Mutating a Minibinder Against Transcription Elongation Factor GreAB

The starting design is a 91-residue helical minibinder set against transcription elongation factor GreAB. Its third helix lies across the target's strands near Glu93 and Met147, while its fourth reaches Glu91, Glu150 and the loop around Leu116. All structures and binding effects here are model predictions, not experimental findings.

Target sequence: MKQKLVRQITARLKQQLHTMNEAAKASTEASTGDEGKAEGKYDTRALEASYLAGAQAEQSKALAHSLHVFENLELDDFSPGDPIGPGALVETELDGEISYYLLTPCAGGISIDYELGELTTLSPEAPLYQNLLERSTGDILDDSGMMILEIS

Starting binder: SKEEEKELFLKIFEKYVEELRDQGYDEVADAIEKLLKEKGLSPKEFTRETFLAILKIGDKNEEGARTLLKLMRKFIRRLRKLRKKIKKLKQ

Predicted starting complex, target first:
């Protein structure tokens, strides 16, 4: 069940990596082509393109790492009485709307349509990830009013 | 219009009441109809209160809570569909 979600998120990561690699390729071409030639005092366009290409290459490495993690990821199932932990799929209600959160080891912030609402991945860096840990079905988060409906 | 939206939301509540009666939950259905007539029902408040009540029932009657959760999820599915339709009309 959760493995289908892992495959969907993995596909989204592949798409993001492809898009980032195409952007980095375009920036590298701008920095090394005729547009990169310096004229006058300083031609900042080529320098800016080179700097952007370097930053995008670092982001692409991070995405590739996340993709590798997800390609080998197996998430444990949770029983109805279990508190939330890493790998949990959490169904919530807030303001009459249902949302889903998947506690993943990395690649937080990916959203997909899922059942009765939107599913968003949360990585440990996310404040919501930390706020959800150890919560049980029926708990209400004090800061938002979010209610936990189901853990799986 | 806002009046048309309110009438559509009321139809979703009425269908939920019908489903409750079909499953034998007449007392719950009566309570909801009374709230509709006397105070109206905010979808947000109704959703929160209903899930709270169902989860508390689960402590004593797990099978009954599952049936009520299925019905409530049907209500939520209809509500989500209506909200999407209204959102498109406002674009």

Each mutant is built on, and compared with, the best design so far, called the parent. Mutations are always in the binder, and the residues they contact are the target's.

1. Q: Phe51 rests on Glu93, Ile98, Met147 and Leu149, while Arg73 forms salt bridges with Glu91 and Glu150 and touches Leu116. What follows from changing phenylalanine 51 to leucine and arginine 73 to leucine? A: Predicted affinity is much lower, and the complex cannot be modelled reliably. A smaller hydrophobic anchor, a lost charge or both could be responsible.

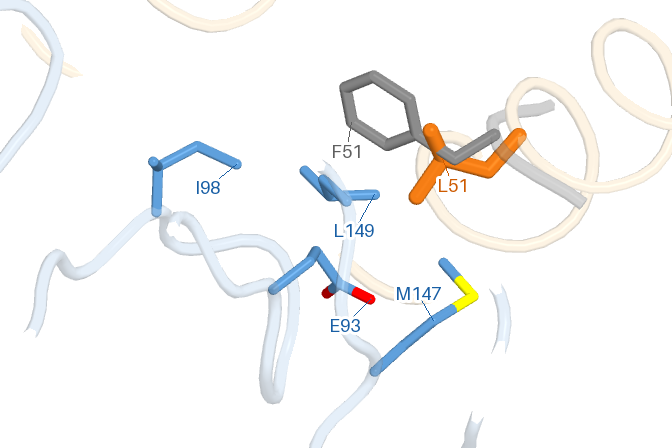
Phenylalanine 51 to leucine near Glu93, Ile98, Met147 and Leu149, with the old side chain gray, the new one orange and the target's residues blue. Each close-up shows one of several predicted models, with close polar atoms joined by dashes; the text counts only contacts that most of the models share.

2. Q: Arg48 pairs with Glu93, Arg80 pairs with Asp113, and Arg83 hydrogen-bonds to the Gly96 backbone. What about arginine 48 to methionine, arginine 80 to phenylalanine and arginine 83 to threonine? A: This mutant is expected to be a far weaker binder, and its placement is uncertain. Removing so much positive charge probably suits this acidic surface poorly, though the mutations cannot be judged separately.

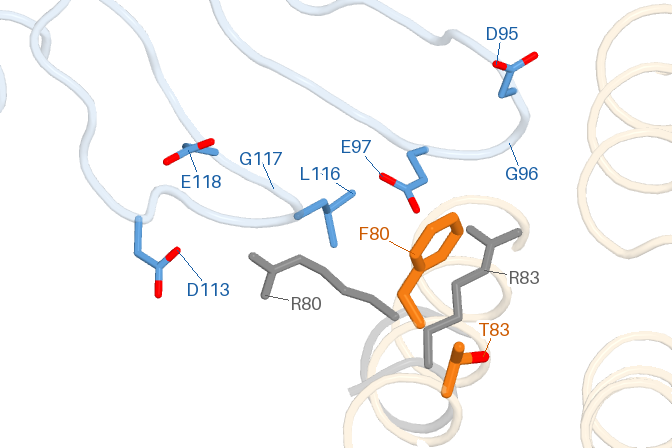
Arginine 80 to phenylalanine and arginine 83 to threonine, near Gly96, Asp113 and Leu116.

3. Q: Besides pairing with Asp113, Arg80 hydrogen-bonds to the Leu116 backbone and lies against Leu116 and Gly117. How does arginine 80 to glutamate fare? A: Predicted affinity falls sharply, with no dependable pose. Glutamate cannot donate that hydrogen bond, and nearby acids would likely repel it.

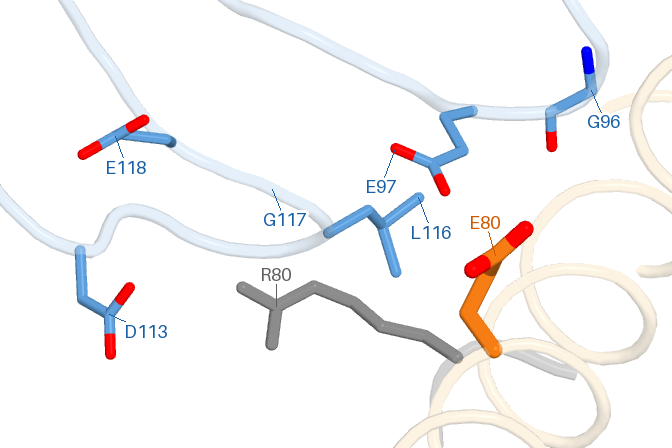
Arginine 80 to glutamate, near Asp113, Leu116 and Gly117.

4. Q: Thr47 sits against Glu93 and Gly96. What does threonine 47 to isoleucine do? A: The mutant is expected to be a stronger binder and becomes the parent. Ile47 touches the same residues, so new partners do not explain the gain. Its larger, nonpolar side chain may cover them more snugly.

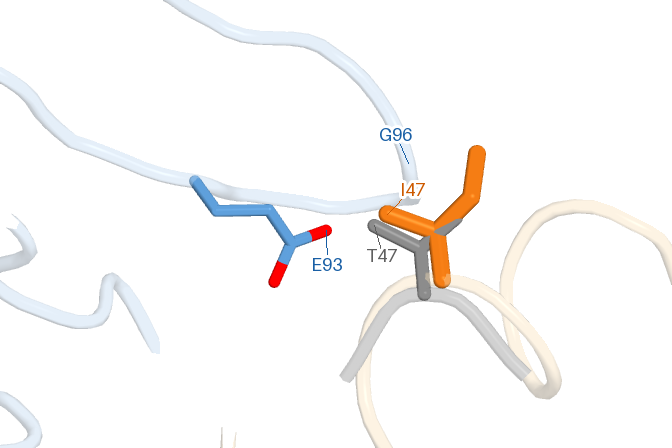
Threonine 47 to isoleucine, beside Glu93 and Gly96.

5. Q: Arg80 still engages Asp113, Leu116 and Gly117. What happens with arginine 80 to isoleucine? A: A much weaker binder is predicted, without a trustworthy pose. Isoleucine brings no negative charge, so repulsion is unlikely to be the whole story at this position. Losing a long, positive hydrogen-bond donor could explain both this result and glutamate's.

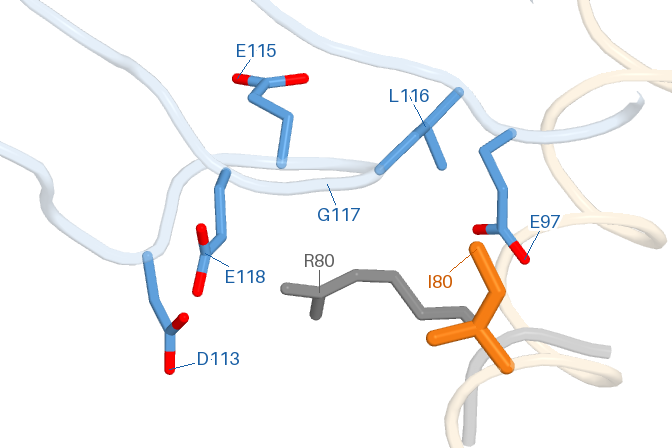
Arginine 80 to isoleucine, near Asp113, Leu116 and Gly117.

6. Q: Arg48 hydrogen-bonds to the backbones of Glu93 and Gly145, forms a salt bridge with Glu93 and leans on Met147. What about arginine 48 to methionine alone? A: Predicted affinity is far lower, and no clear pose emerges. Methionine is also long and flexible, which suggests that arginine's charged, hydrogen-bonding tip is what matters.

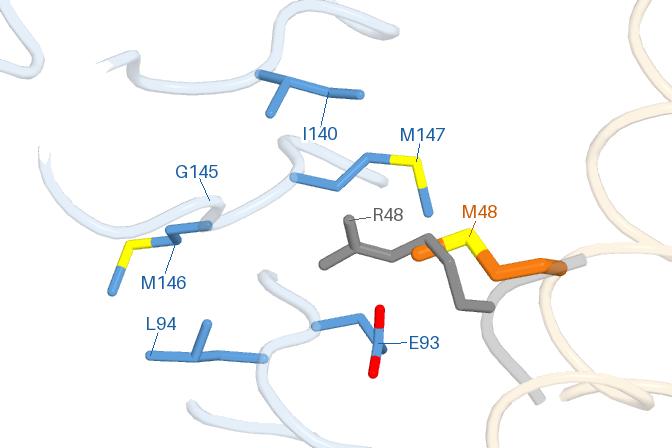
Arginine 48 to methionine, near Glu93, Gly145 and Met147.

7. Q: Phe51 covers Ile98, Met147 and Leu149. What is the effect of phenylalanine 51 to aspartate? A: The mutant is expected to bind far more weakly and cannot be placed with confidence. Aspartate would leave this hydrophobic patch poorly covered and put a negative charge near Glu93.

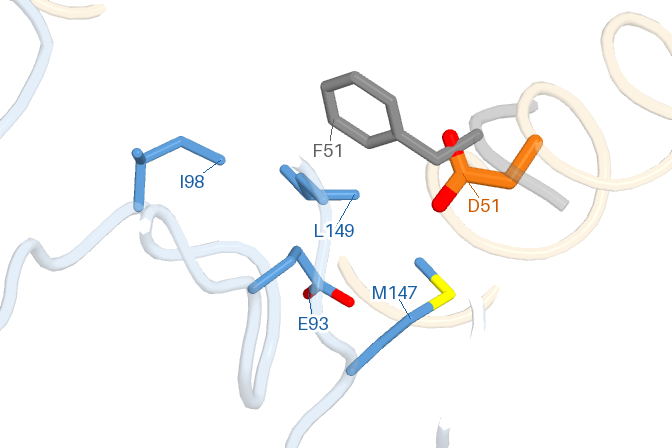
Phenylalanine 51 to aspartate, near Glu93, Ile98, Met147 and Leu149.

8. Q: Arg73 bridges Glu91 and Glu150 while touching Leu116. How does arginine 73 to glutamine compare? A: Predicted affinity drops steeply, leaving the pose unresolved. Glutamine can hydrogen-bond but is shorter and neutral, so polarity alone seems insufficient between these glutamates.

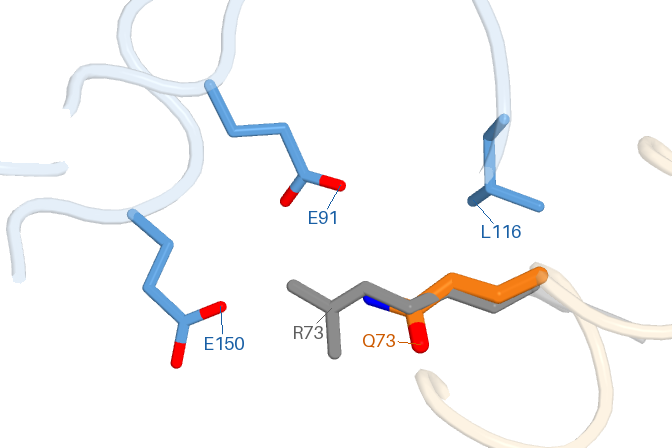
Arginine 73 to glutamine, near Glu91, Leu116 and Glu150.

9. Q: Leu55 only grazes Thr137, Gly138, Met147 and Leu149, and Gly58 makes no lasting contact. What comes of leucine 55 to methionine with glycine 58 to alanine? A: Predicted affinity is higher, and both mutations join the parent. Met55 settles against the residues that leucine grazed, plausibly through its longer reach. Ala58 stays off the target but may steady the helix, so either could contribute.

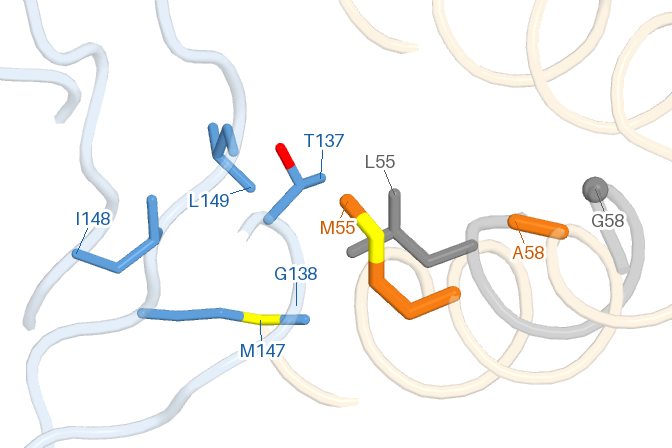
Leucine 55 to methionine and glycine 58 to alanine, with Thr137, Gly138, Met147 and Leu149.

10. Q: Arg73 retains its contacts with Glu91, Glu150 and Leu116. What does arginine 73 to tyrosine bring? A: This is expected to be a much weaker binder, with no reliable pose. Tyrosine offers bulk and a hydroxyl, but neither appears to replace the salt bridges.

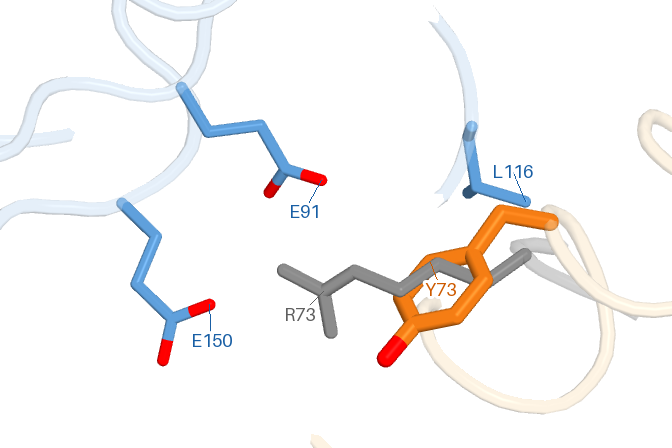
Arginine 73 to tyrosine, near Glu91, Leu116 and Glu150.

11. Q: Arg48 holds Glu93 and Gly145, and both it and Leu52 touch Met147. What about arginine 48 to asparagine with leucine 52 to phenylalanine? A: Predicted affinity is far lower, and the arrangement is uncertain. Short, neutral asparagine probably cannot reproduce arginine's bonds, consistent with mutant 6. The effect of Phe52 cannot be separated out.

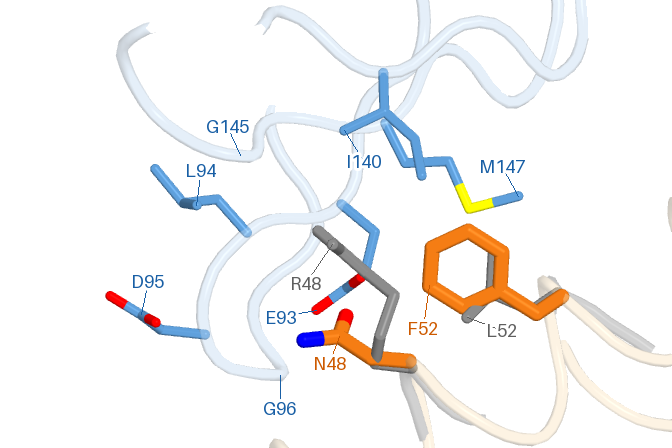
Arginine 48 to asparagine and leucine 52 to phenylalanine, near Glu93, Gly145 and Met147.

12. Q: Lys44 touches Asp95, Phe51 covers the patch including Ile98, and Arg80 now contacts just Leu116. What follows from lysine 44 to asparagine, phenylalanine 51 to isoleucine and arginine 80 to histidine? A: A far weaker binder is expected. Asn44 touches Gly96 and hydrogen-bonds to Glu97 and the Asp95 backbone, and the binder's Lys84 pairs with Asp113. However, Ile51 misses Ile98, and His80 touches Leu116 without the backbone hydrogen bond. These losses may outweigh the additions.

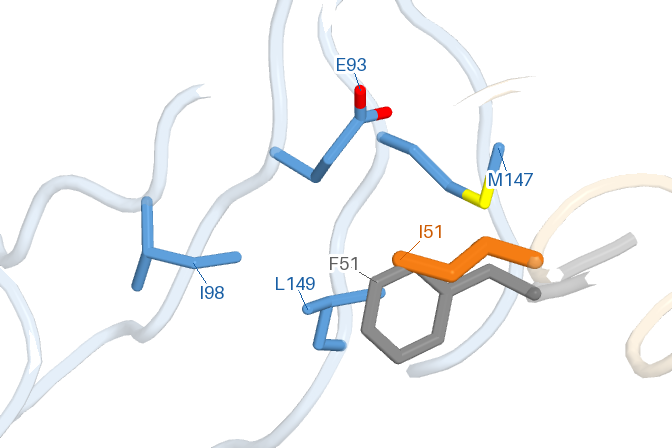
Phenylalanine 51 to isoleucine, with Glu93, Ile98, Met147 and Leu149.

13. Q: Leu52 rests on Met147, and Arg77 on Leu116. How do leucine 52 to tyrosine and arginine 77 to glycine fare? A: Predicted affinity falls a long way. Tyr52 still meets Met147, but Gly77 scarcely reaches Leu116, and the binder's Phe51 loses Ile98. Glycine may loosen the fourth helix, or tyrosine may shift the third.

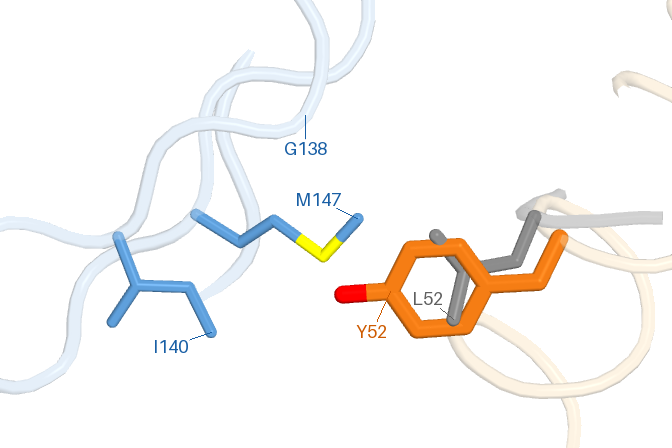
Leucine 52 to tyrosine, near Gly138, Ile140 and Met147.

14. Q: With Arg73 spanning Glu91, Glu150 and Leu116, what is the result of arginine 73 to glycine? A: The mutant is expected to be much weaker as a binder and has no convincing pose. Like glutamine and tyrosine, glycine cannot form the salt bridges, and it may also destabilize the helix.

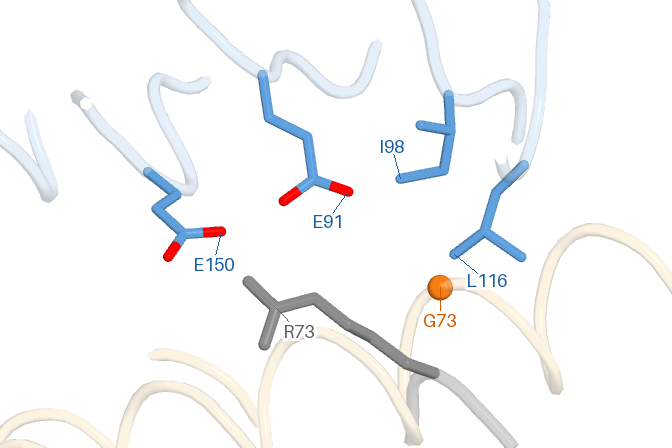
Arginine 73 to glycine, near Glu91, Leu116 and Glu150.

15. Q: Ile47 touches Glu93 and Gly96, while Arg77 and Arg80 meet Leu116. What about isoleucine 47 to valine, arginine 77 to lysine and arginine 80 to leucine? A: Predicted affinity is much lower, with the pose in doubt. Leu80 is a suspect, since it lacks a side-chain donor just as isoleucine did, but the other mutations may share the cost.

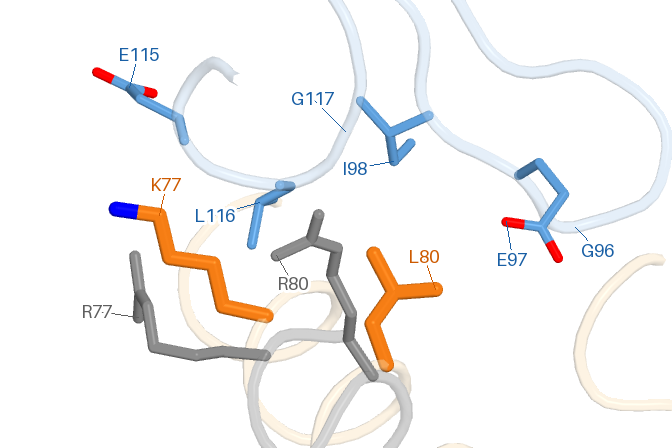
Arginine 80 to leucine and arginine 77 to lysine, near Glu115, Leu116 and Gly117.

16. Q: Neither Glu14, in the first helix, nor Leu69, in the fourth, keeps contact with the target. What do glutamate 14 to lysine and leucine 69 to valine do? A: A far weaker binder is predicted, and no dependable complex results. Interface contacts do not explain this, though the binder's own fold might be disturbed.

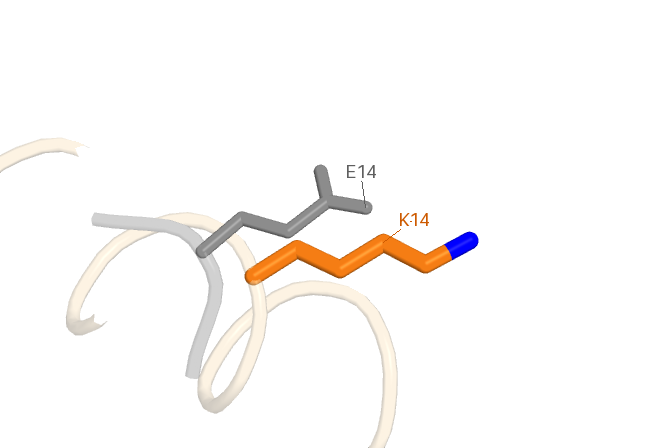
Glutamate 14 to lysine, with no target residue close enough to draw.

17. Q: Ala31 and Met72 make no steady target contact, while Arg80 touches Leu116 and hydrogen-bonds to its backbone. What comes of alanine 31 to valine, methionine 72 to alanine and arginine 80 to lysine? A: The mutant is expected to be a stronger binder, and all three mutations enter the parent. Lys80 keeps the hydrogen bond, though not the packing, and the binder's Lys44 now touches Gly96. Lysine seems to preserve the long, positive donor, while Val31 and Ala72 may adjust the fold. No single mutation can be credited.

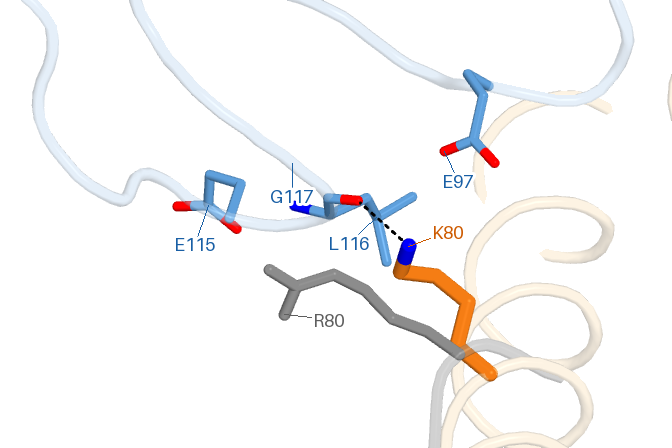
Arginine 80 to lysine, near Glu115, Leu116 and Gly117.

18. Q: Ile47 lies on Glu93 and Gly96, and Arg73 bridges Glu91 and Glu150. What about isoleucine 47 to threonine with arginine 73 to lysine? A: Predicted affinity is far lower. Both new residues keep the old partners, salt bridges included, but the binder's Lys44 loses Gly96 and its Arg77 loses a salt bridge with Glu115. Reversing mutant 4 probably costs something, and lysine may bridge the glutamates less well than arginine's broad tip.

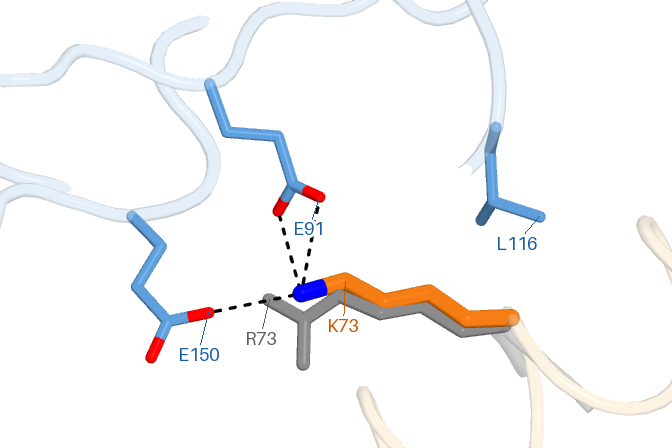
Arginine 73 to lysine, with Glu91, Leu116 and Glu150.

The best design is mutant 17, which carries Val31, Ile47, Met55, Ala58, Ala72 and Lys80. Its interface is modelled with confidence, and its predicted affinity is far higher than the starting design's.

Final binder: SKEEEKELFLKIFEKYVEELRDQGYDEVADVIEKLLKEKGLSPKEFIRETFLAIMKIADKNEEGARTLLKLARKFIRRLKKLRKKIKKLKQ

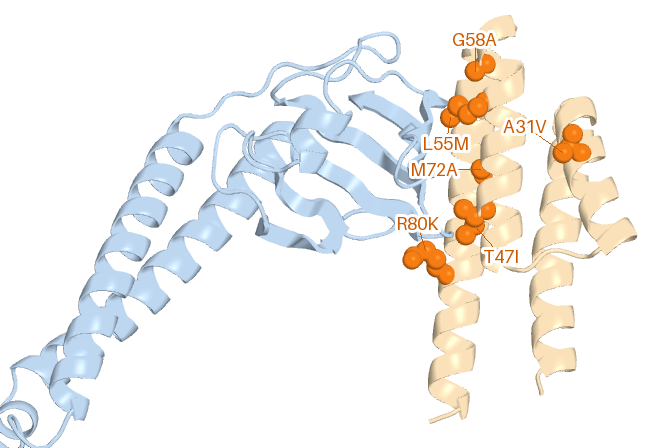
The final complex, with the target pale blue, the binder pale orange and side chains that differ from the start as orange spheres.

Against this target, the predictions favor hydrophobic packing flanked by long, positive side chains. The binder's Phe51 covers the target's Ile98, Met147 and Leu149, with Leu52 and Met55 extending the patch and Ile47 resting on Glu93 and Gly96. Arginine is favored at binder position 48, for the target's Glu93 and Gly145, and at 73, for its Glu91 and Glu150. At the target's Leu116 loop, the binder's Arg77 packs and pairs with Glu115, while position 80 suits lysine or arginine donating to the backbone.

The predictions argue against neutral replacements at binder positions 48, 73 and 80, and against acids at 51 or 80. Smaller residues at 51 and glycine at 77 also look unfavorable, though they appear mostly or only in combinations. Even positions away from the interface call for care.